# Substitutions in a minibinder against a Corynebacterium lipoprotein

The target is an LppP/LprE family lipoprotein from Corynebacterium, or possibly one domain of it.

Target sequence: MNHHTTTPRRKKIHSRALAVTTATLVALGGGAVATTATGGAQPAPAPAPEPAPAYPTPEEATQIAVDNVPPSEVDRAWSLNADTSSYDPNQRLSAILLDVEGGTGSSPQQVALFEHGTYIGTTLFEAHAYQHVERVSDSEIKVDYRYLLPGDANADPSGLATSHYILGPDGVVHHEGELPPEGEAPPV

Starting minibinder: MSIYEELRREIRKSFRKMFRKFERVLYELRKEGLISPETAKELREIKQEANKSYKRIQRILRRLEQ

This is the structural model for those sequences.
């Protein structure tokens, strides 16, 4: 039978995409001239160690989350005033809980997930109110989803669904547990 | 409502629907081992750029509304 090789892809020298930033150390030298003969020859200060590229701070990670998490159903931006209590980029899996600007307790929230300092997705396809996020382990985040049942006051939902999100060695986050009504977890 | 507000709403609805479908497909490909973690990372970067473009469109339309 006939075969055909693929179209030859010209050898590819792929340059970059190494966005390694160089740390720029600013010399703090003052320009004052001292004329005293006394030995001011102190050893040159040891240069500060060049830091490895650092993980994003909680504030930087929140900006990353706001830039990556798709819009909620309401016409309001995600707030930079986020709950970063479960964000620790030295651990494998972290979470940041976003609220919309000008929202109330019943307004949409969304959880952004991070592998170390890298955004990897959200816990739900659609935003959902009444969430509480906490770290369980280096690779596991728990989310409690409250939801209104008949007779509940809007500030006091009595329904509860608890989910666990576990980062596997394959780099895929696996979902276990229950989702709130109409909740749908993106990739497990 | 103005035509610009109506456009913003329709674009938001369409973007959310497209994004959700894309996320589901990406998940299935990763789950089946059909793309590498490196490829998935590249696709996340593309999603980030799409979200930035969406936000810029929304800002433009909101500005034209006023």
């Amino acid at each position: 039978m006939n075969h055909h090789t693929t179209t030859p892809r010209r050898k590819k020298i792929h340059s970059r995409a190494l966005a390694v930033t160089t740390a720029t150390l600013v010399a703090l030298g003052g320009g004052a001239v001292a004329t005293t003969a006394t030995g001011g020859a102190q050893p040159a200060p040891a240069p500060a160690p060049e830091p490895a590229p650092a993980y994003p701070t909680p504030e930087e990670a929140t900006q990353i989350a706001v830039d990556n998490v798709p819009p909620s159903e309401v016409d309001r931006a995600w707030s930079l005033n986020a709950d970063t209590s479960s964000y620790d980029p030295n651990q494998r899996l972290s979470a940041i809980l976003l609220d919309v600007e000008g929202g109330t307790g019943s307004s949409p929230q969304q959880v952004a997930l991070f592998e170390h300092g890298t955004y990897i997705g959200t816990t739900l396809f659609e935003a959902h109110a009444y969430q509480h996020v906490e770290r369980v382990s280096d690779s596991e985040i728990k989310v409690d989803y409250r939801y209104l049942l008949p007779g509940d006051a809007n500030a006091d939902p009595s329904g509860l669904a608890t989910s666990h999100y576990i980062l596997g060695p394959d780099g895929v986050v696996h979902h276990e547990g229950e989702l709130p009504p109409e909740g749908e977890a993106p990739p497990v | 409502m103005s035509i610009y507000e109506e456009l913003r709403r329709e674009i938001r609805k369409s973007f959310r629907k497209m994004f959700r479908k894309f996320e589901r497909v990406l998940y299935e490909l990763r789950k089946e081992g059909l793309i590498s973690p490196e490829t998935a990372k590249e696709l996340r970067e593309i999603k980030q750029e799409a979200n930035k473009s969406y936000k810029r469109i929304q800002r433009i339309l909101r500005r034209l509304e006023q």

All structures and binding effects described here are computed predictions, not measurements.

## E23G/K41N

What happens when the binder gives up a charge on each helix? Predicted affinity increases, making this design the current lead. On helix 1, E23 rested against target F125, whereas glycine makes no lasting contact. On helix 2, the new asparagine grazes target T118. The binder shifts, and its F19 replaces its F15 against target P71. This repositioning may explain the gain, though neither substitution is tested alone.

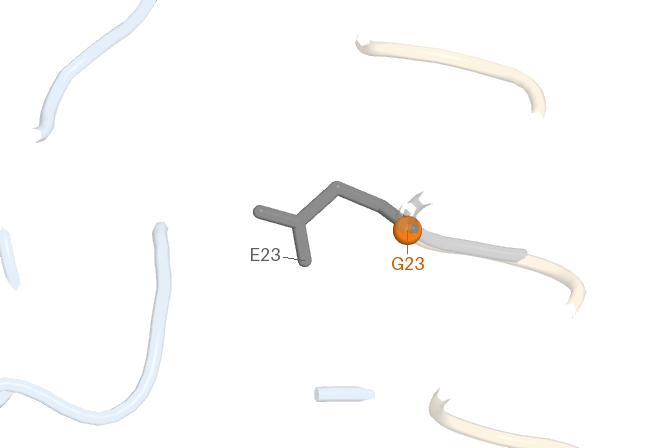
E23G, with the old side chain gray and the new residue orange; target residues, blue elsewhere, are too distant to appear. Dashes in these pictures mark polar contacts in a single prediction; the text follows the consensus of the predictions, so the two can differ.

## R20K/Q48A

Does lysine at binder position 20, with alanine at 48, make a difference? The pair is predicted to improve binding greatly and is carried forward. Like the arginine, K20 lies against target F125, but it also forms salt bridges with target E126 and E184. Alanine only brushes target D67 and N68, where glutamine packed. Better charge pairing is a plausible cause, although the trimmed side chain may also help the binder settle.

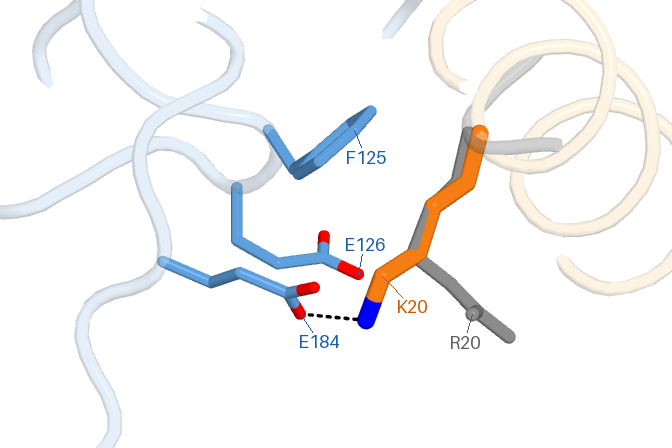
R20K beside target F125, E126 and E184.

## R12Y/N51K

How does the binder fare with tyrosine at 12 and lysine at 51? The predicted effect is strongly negative, and the current lead stays. R12 paired with target D75 and hydrogen-bonded to the backbone of target E73, while N51 bonded to the backbone of target D67 and V69. The new design cannot be placed reliably. Tyrosine cannot supply that salt bridge, but either substitution could be responsible.

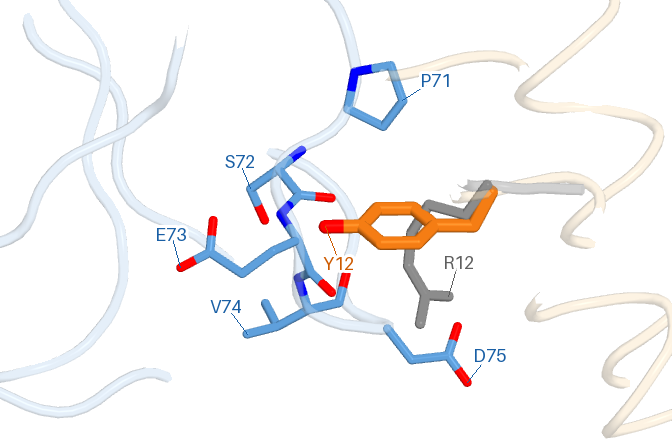
R12Y near target residues P71 through D75.

## N51L/S53V

What if two polar residues on helix 2 become hydrophobic? This is predicted to be helpful, and both substitutions are kept. L51 trades asparagine's backbone hydrogen bonds for packing against target N68, while position 53 stays out of contact. Binder K55 also loses its salt bridge to target D67. Nonpolar packing may outweigh these losses, since polar groups must shed water before they can pair.

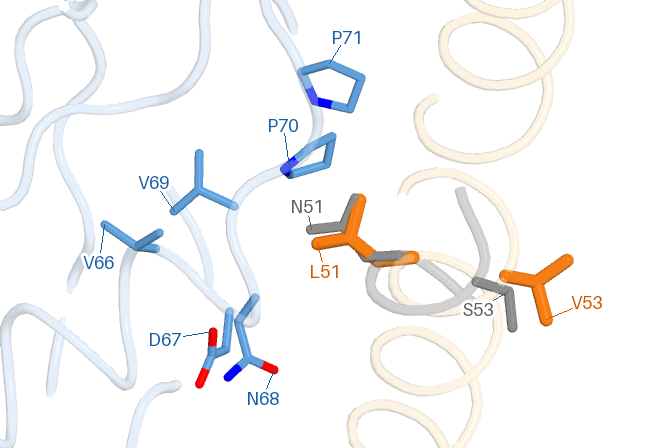
N51L/S53V with target residues V66 through P71.

## Y27L/R30E

Can helix 1 take leucine at 27 and glutamate at 30? Predicted affinity decreases sharply, so the design is set aside. Y27 lay against target V172, P186 and P187, and R30 touched target V172 while hydrogen-bonding to the backbone of target D170. No dependable pose emerges. Leucine lacks the flat ring that suits prolines, and glutamate cannot donate arginine's hydrogen bond, so both may contribute.

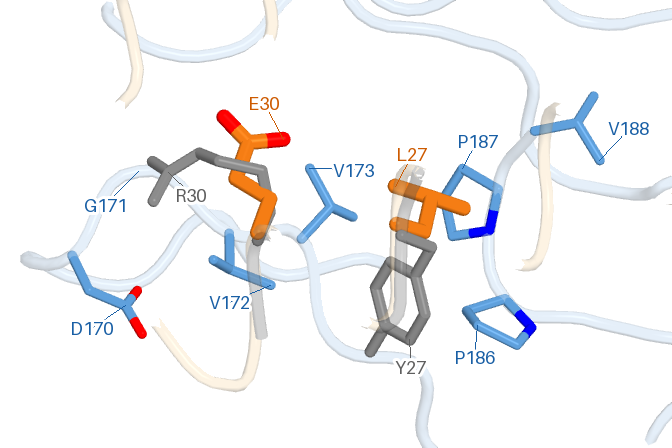
Y27L/R30E near target D170, V172, P186 and P187.

## R16H/R30W

What comes of replacing two helix 1 arginines with rings? The pair is predicted to be very damaging and is dropped. Binder R16 bonded to the backbone of target P71 and paired with target E73 and E126. Histidine, shorter and mostly neutral, probably serves these acids poorly, and tryptophan may not preserve the bond to target D170. With the binder's placement uncertain, both explanations are inferences.

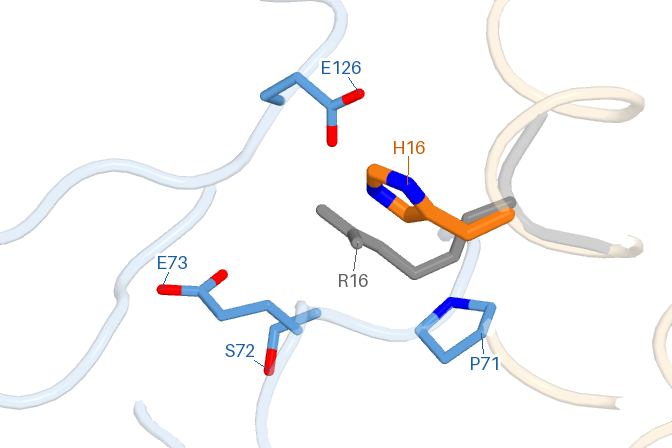
Binder R16H among target P71, S72, E73 and E126.

## R16Y/Y27M/K31M/N41Y

How do two new tyrosines and two methionines affect the binder? They are predicted to impair binding severely, and none is retained. Binder K31 and N41 only skimmed the target, whereas binder R16 and Y27 were closely engaged. Losing the charge at 16 and the ring at 27 is the likelier cause, but there is no trustworthy pose to check.

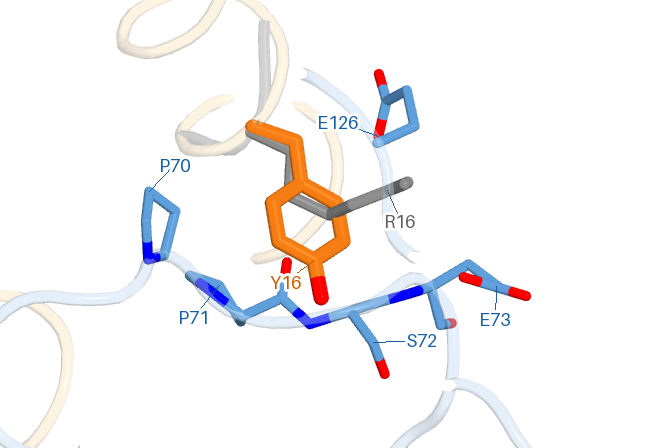
Binder R16Y with target P70 through E73 and E126.

## R30S/R44K

Can serine and lysine stand in for binder arginines 30 and 44? The predicted effect is heavily negative, leaving the current lead unchanged. R44, on helix 2, lay along target Y119 and I120 and bonded to the backbone of the former. Lysine keeps the charge but not the flat guanidinium group, and serine is probably too short to reach target D170. The resulting complex is too uncertain to separate these effects.

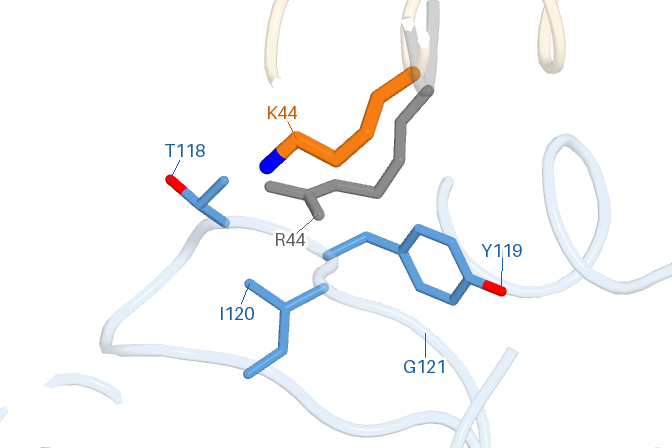
R44K beside target residues T118 through G121.

## I11V/F22S/K52A/E65D

What if four binder side chains get smaller? The set is predicted to be advantageous and joins the current lead. None of the old residues held a steady contact, and among the new ones only A52 grazes the target, at its R16. As the pose adjusts, binder R16 replaces binder R24 against target F125, and binder L51 reaches target D67. Contacts at the substituted positions do not explain the gain, which may be indirect.

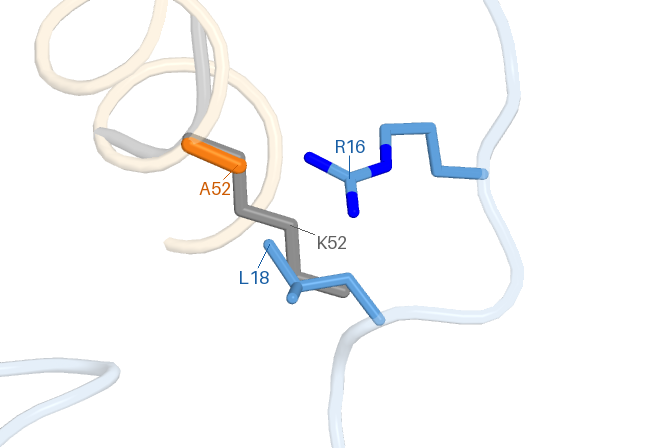
K52A near target R16 and L18.

## K20F/S22P

How does helix 1 respond to phenylalanine at 20 and proline at 22? Predicted affinity decreases steeply, and neither is kept. F20 meets target P70 and F125 but forfeits the salt bridges to target E126 and E184. Binder F19 also leaves target P70 and P71. Proline makes no contact, yet it may distort the helix and compound the lost charge.

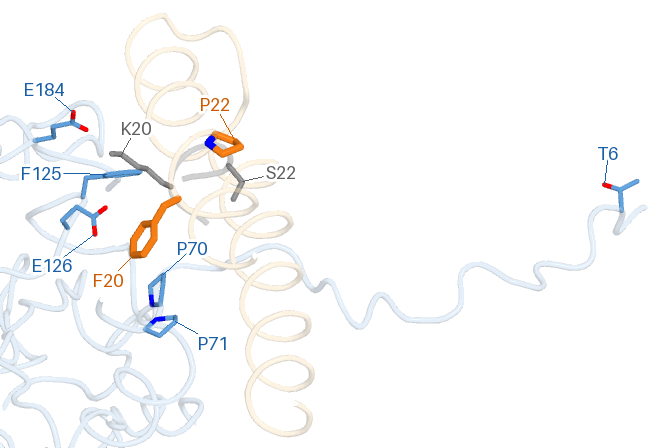
K20F/S22P with target P70, P71, F125, E126 and E184.

## R8K/F15L/L26F/E49L

What follows from three substitutions on helix 1 and a leucine on helix 2? Together they are predicted to be very harmful, so the current lead stands. K8 preserves the salt bridge to target D75, L15 gains contact with target P71, and F26 stays clear. L49 loses glutamate's contact with target I13. The binder adopts a different pose, and these modest local changes identify no single cause.

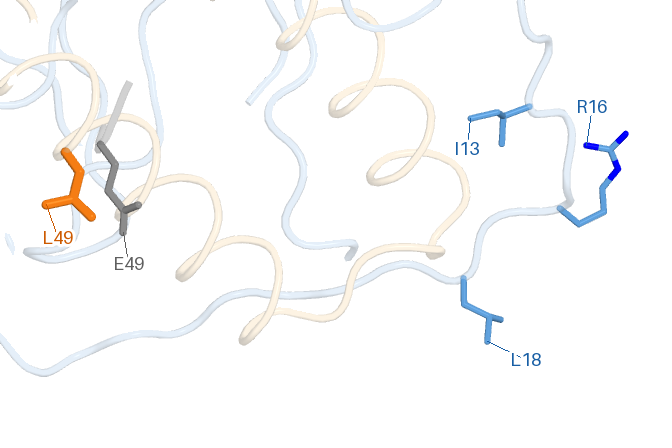
E49L near target I13, R16 and L18.

## K21Y/R44L

Do tyrosine and leucine suit binder positions 21 and 44? The design is predicted to impair binding and is not adopted. Position 21 has no stable contact either way. L44 still touches target I120 but lets go of target Y119, and binder R30 slips from target D170 and V172 to the backbone of target G171. Leucine may lack the reach to span this strand.

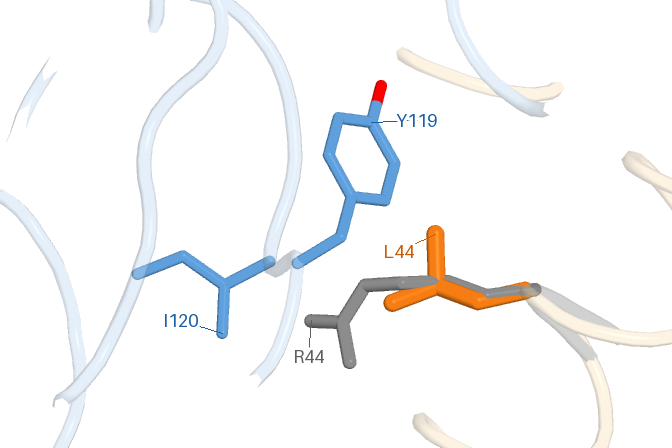
R44L beside target Y119 and I120.

## K20V/N41L

What about branched hydrophobic residues at binder positions 20 and 41? The predicted effect is negative, and both are discarded. V20 rests against target F125 and E126 without lysine's salt bridges, while L41 brushes target T118 as asparagine did. Binder Y27 also loses its hold on target V172 and V173. As with phenylalanine, packing at 20 seems a poor replacement for charge.

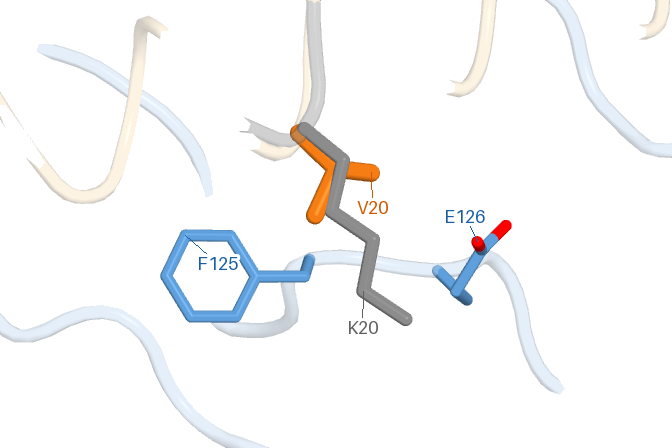
K20V beside target F125 and E126.

## R44I/I46L

Does helix 2 accept isoleucine at 44 and leucine at 46? The pair is predicted to be highly damaging and goes no further. I46 had no steady target contact, so suspicion falls on losing R44 against target Y119 and I120. Isoleucine is shorter and branches near the backbone, which may fit poorly, though no reliable pose confirms this.

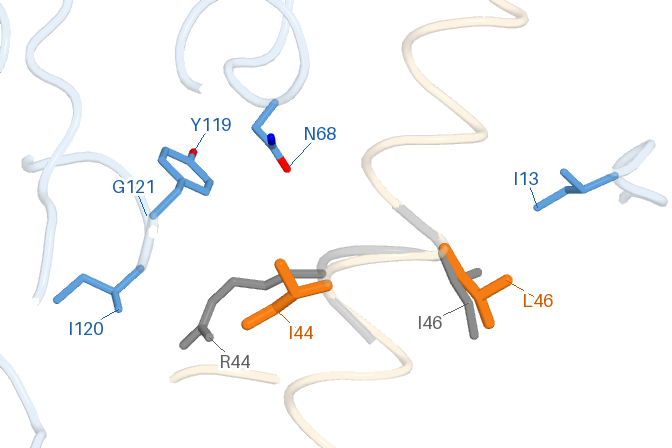
R44I/I46L with target I13, N68 and Y119 through G121.

## F19I/E28M

What do isoleucine at 19 and methionine at 28 bring to helix 1? Predicted affinity decreases, and the current lead remains. F19 covered target P70 and P71, whereas I19 reaches only the first, leaving binder F15 to meet the second. Position 28 stays off the interface. An aromatic face probably suits these adjacent prolines better.

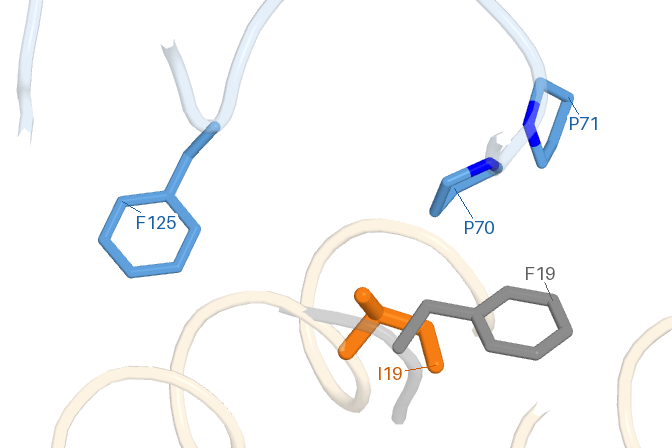
F19I near target P70, P71 and F125.

## R30A/R44G

How does the binder do with the smallest residues at 30 and 44? This is predicted to be severely harmful, so both arginines stay. Alanine and glycine offer little to replace the contacts with target D170, V172, Y119 and I120, and glycine may also loosen helix 2. The binder finds no well-defined position.

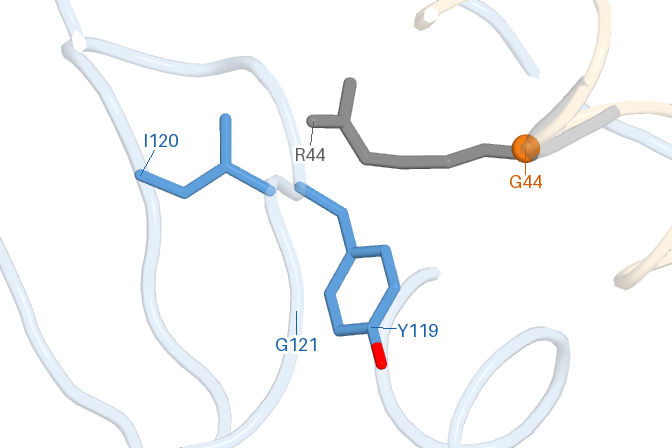
R44G beside target Y119, I120 and G121.

## K21R/R24Y

What happens with arginine at 21 and tyrosine at 24 on helix 1? The pair is predicted to be tolerated, with about the same affinity, and the current lead is retained. Neither new residue holds a target contact. The salt bridge from R24 to target E184 disappears, while binder K31 settles against target V172. That bridge may be dispensable, or the new packing may offset its loss.

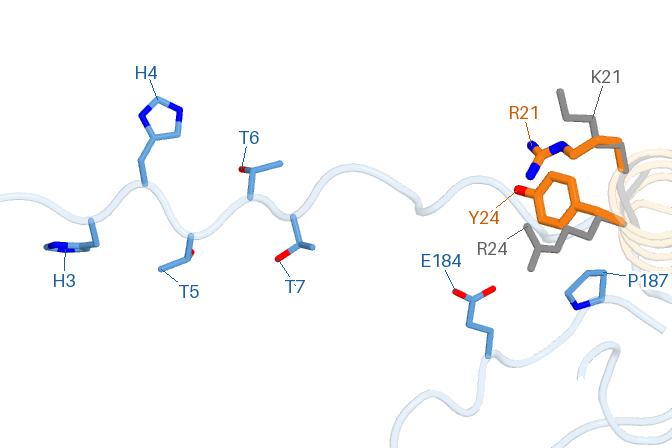
K21R/R24Y with target H3 through T7, E184 and P187.

## The resulting design

The best design carries I11V/R20K/F22S/E23G/K41N/Q48A/N51L/K52A/S53V/E65D, and its predicted binding is far better than that of the starting design.

Final sequence: MSIYEELRREVRKSFRKMFKKSGRVLYELRKEGLISPETANELREIKAEALAVYKRIQRILRRLDQ

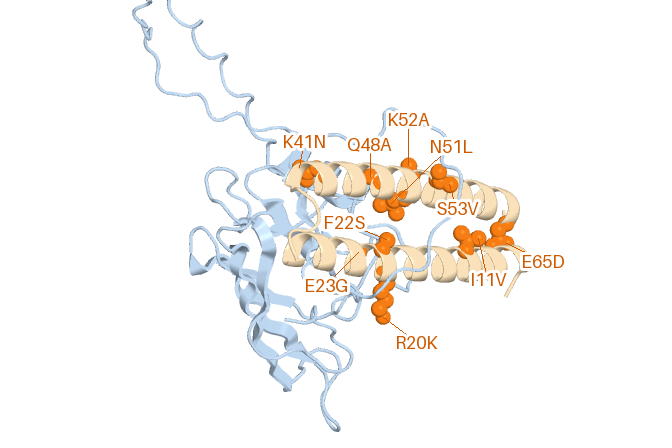
The final complex, with the target pale blue, the binder pale orange and side chains that differ from the start as orange spheres.

## What this target wants from a binder

The predictions favor long, positive side chains facing the target's acidic loops: binder R12 at target D75, binder R16 at target E126, and binder K20 at target E126 and E184. Binder R8 and R62 also pair with target D75. Aromatic rings are favored beside prolines, with binder F19 on target P70 and P71, and binder Y27 on target P186 and V172.

They also favor arginine at binder position 30, against target D170 and V172, and at 44, along target Y119 and I120. Near target D67 and N68, the better designs carry a small alanine at 48 and a hydrophobic leucine at 51.

The predictions disfavor designs that remove the positive charge at binder positions 12, 16 or 20, lose the rings at 19 or 27, replace either arginine at 30 or 44, or put proline within helix 1. Because every design changes several residues at once, each preference is an inference, best supported where different substitutions at one position agree.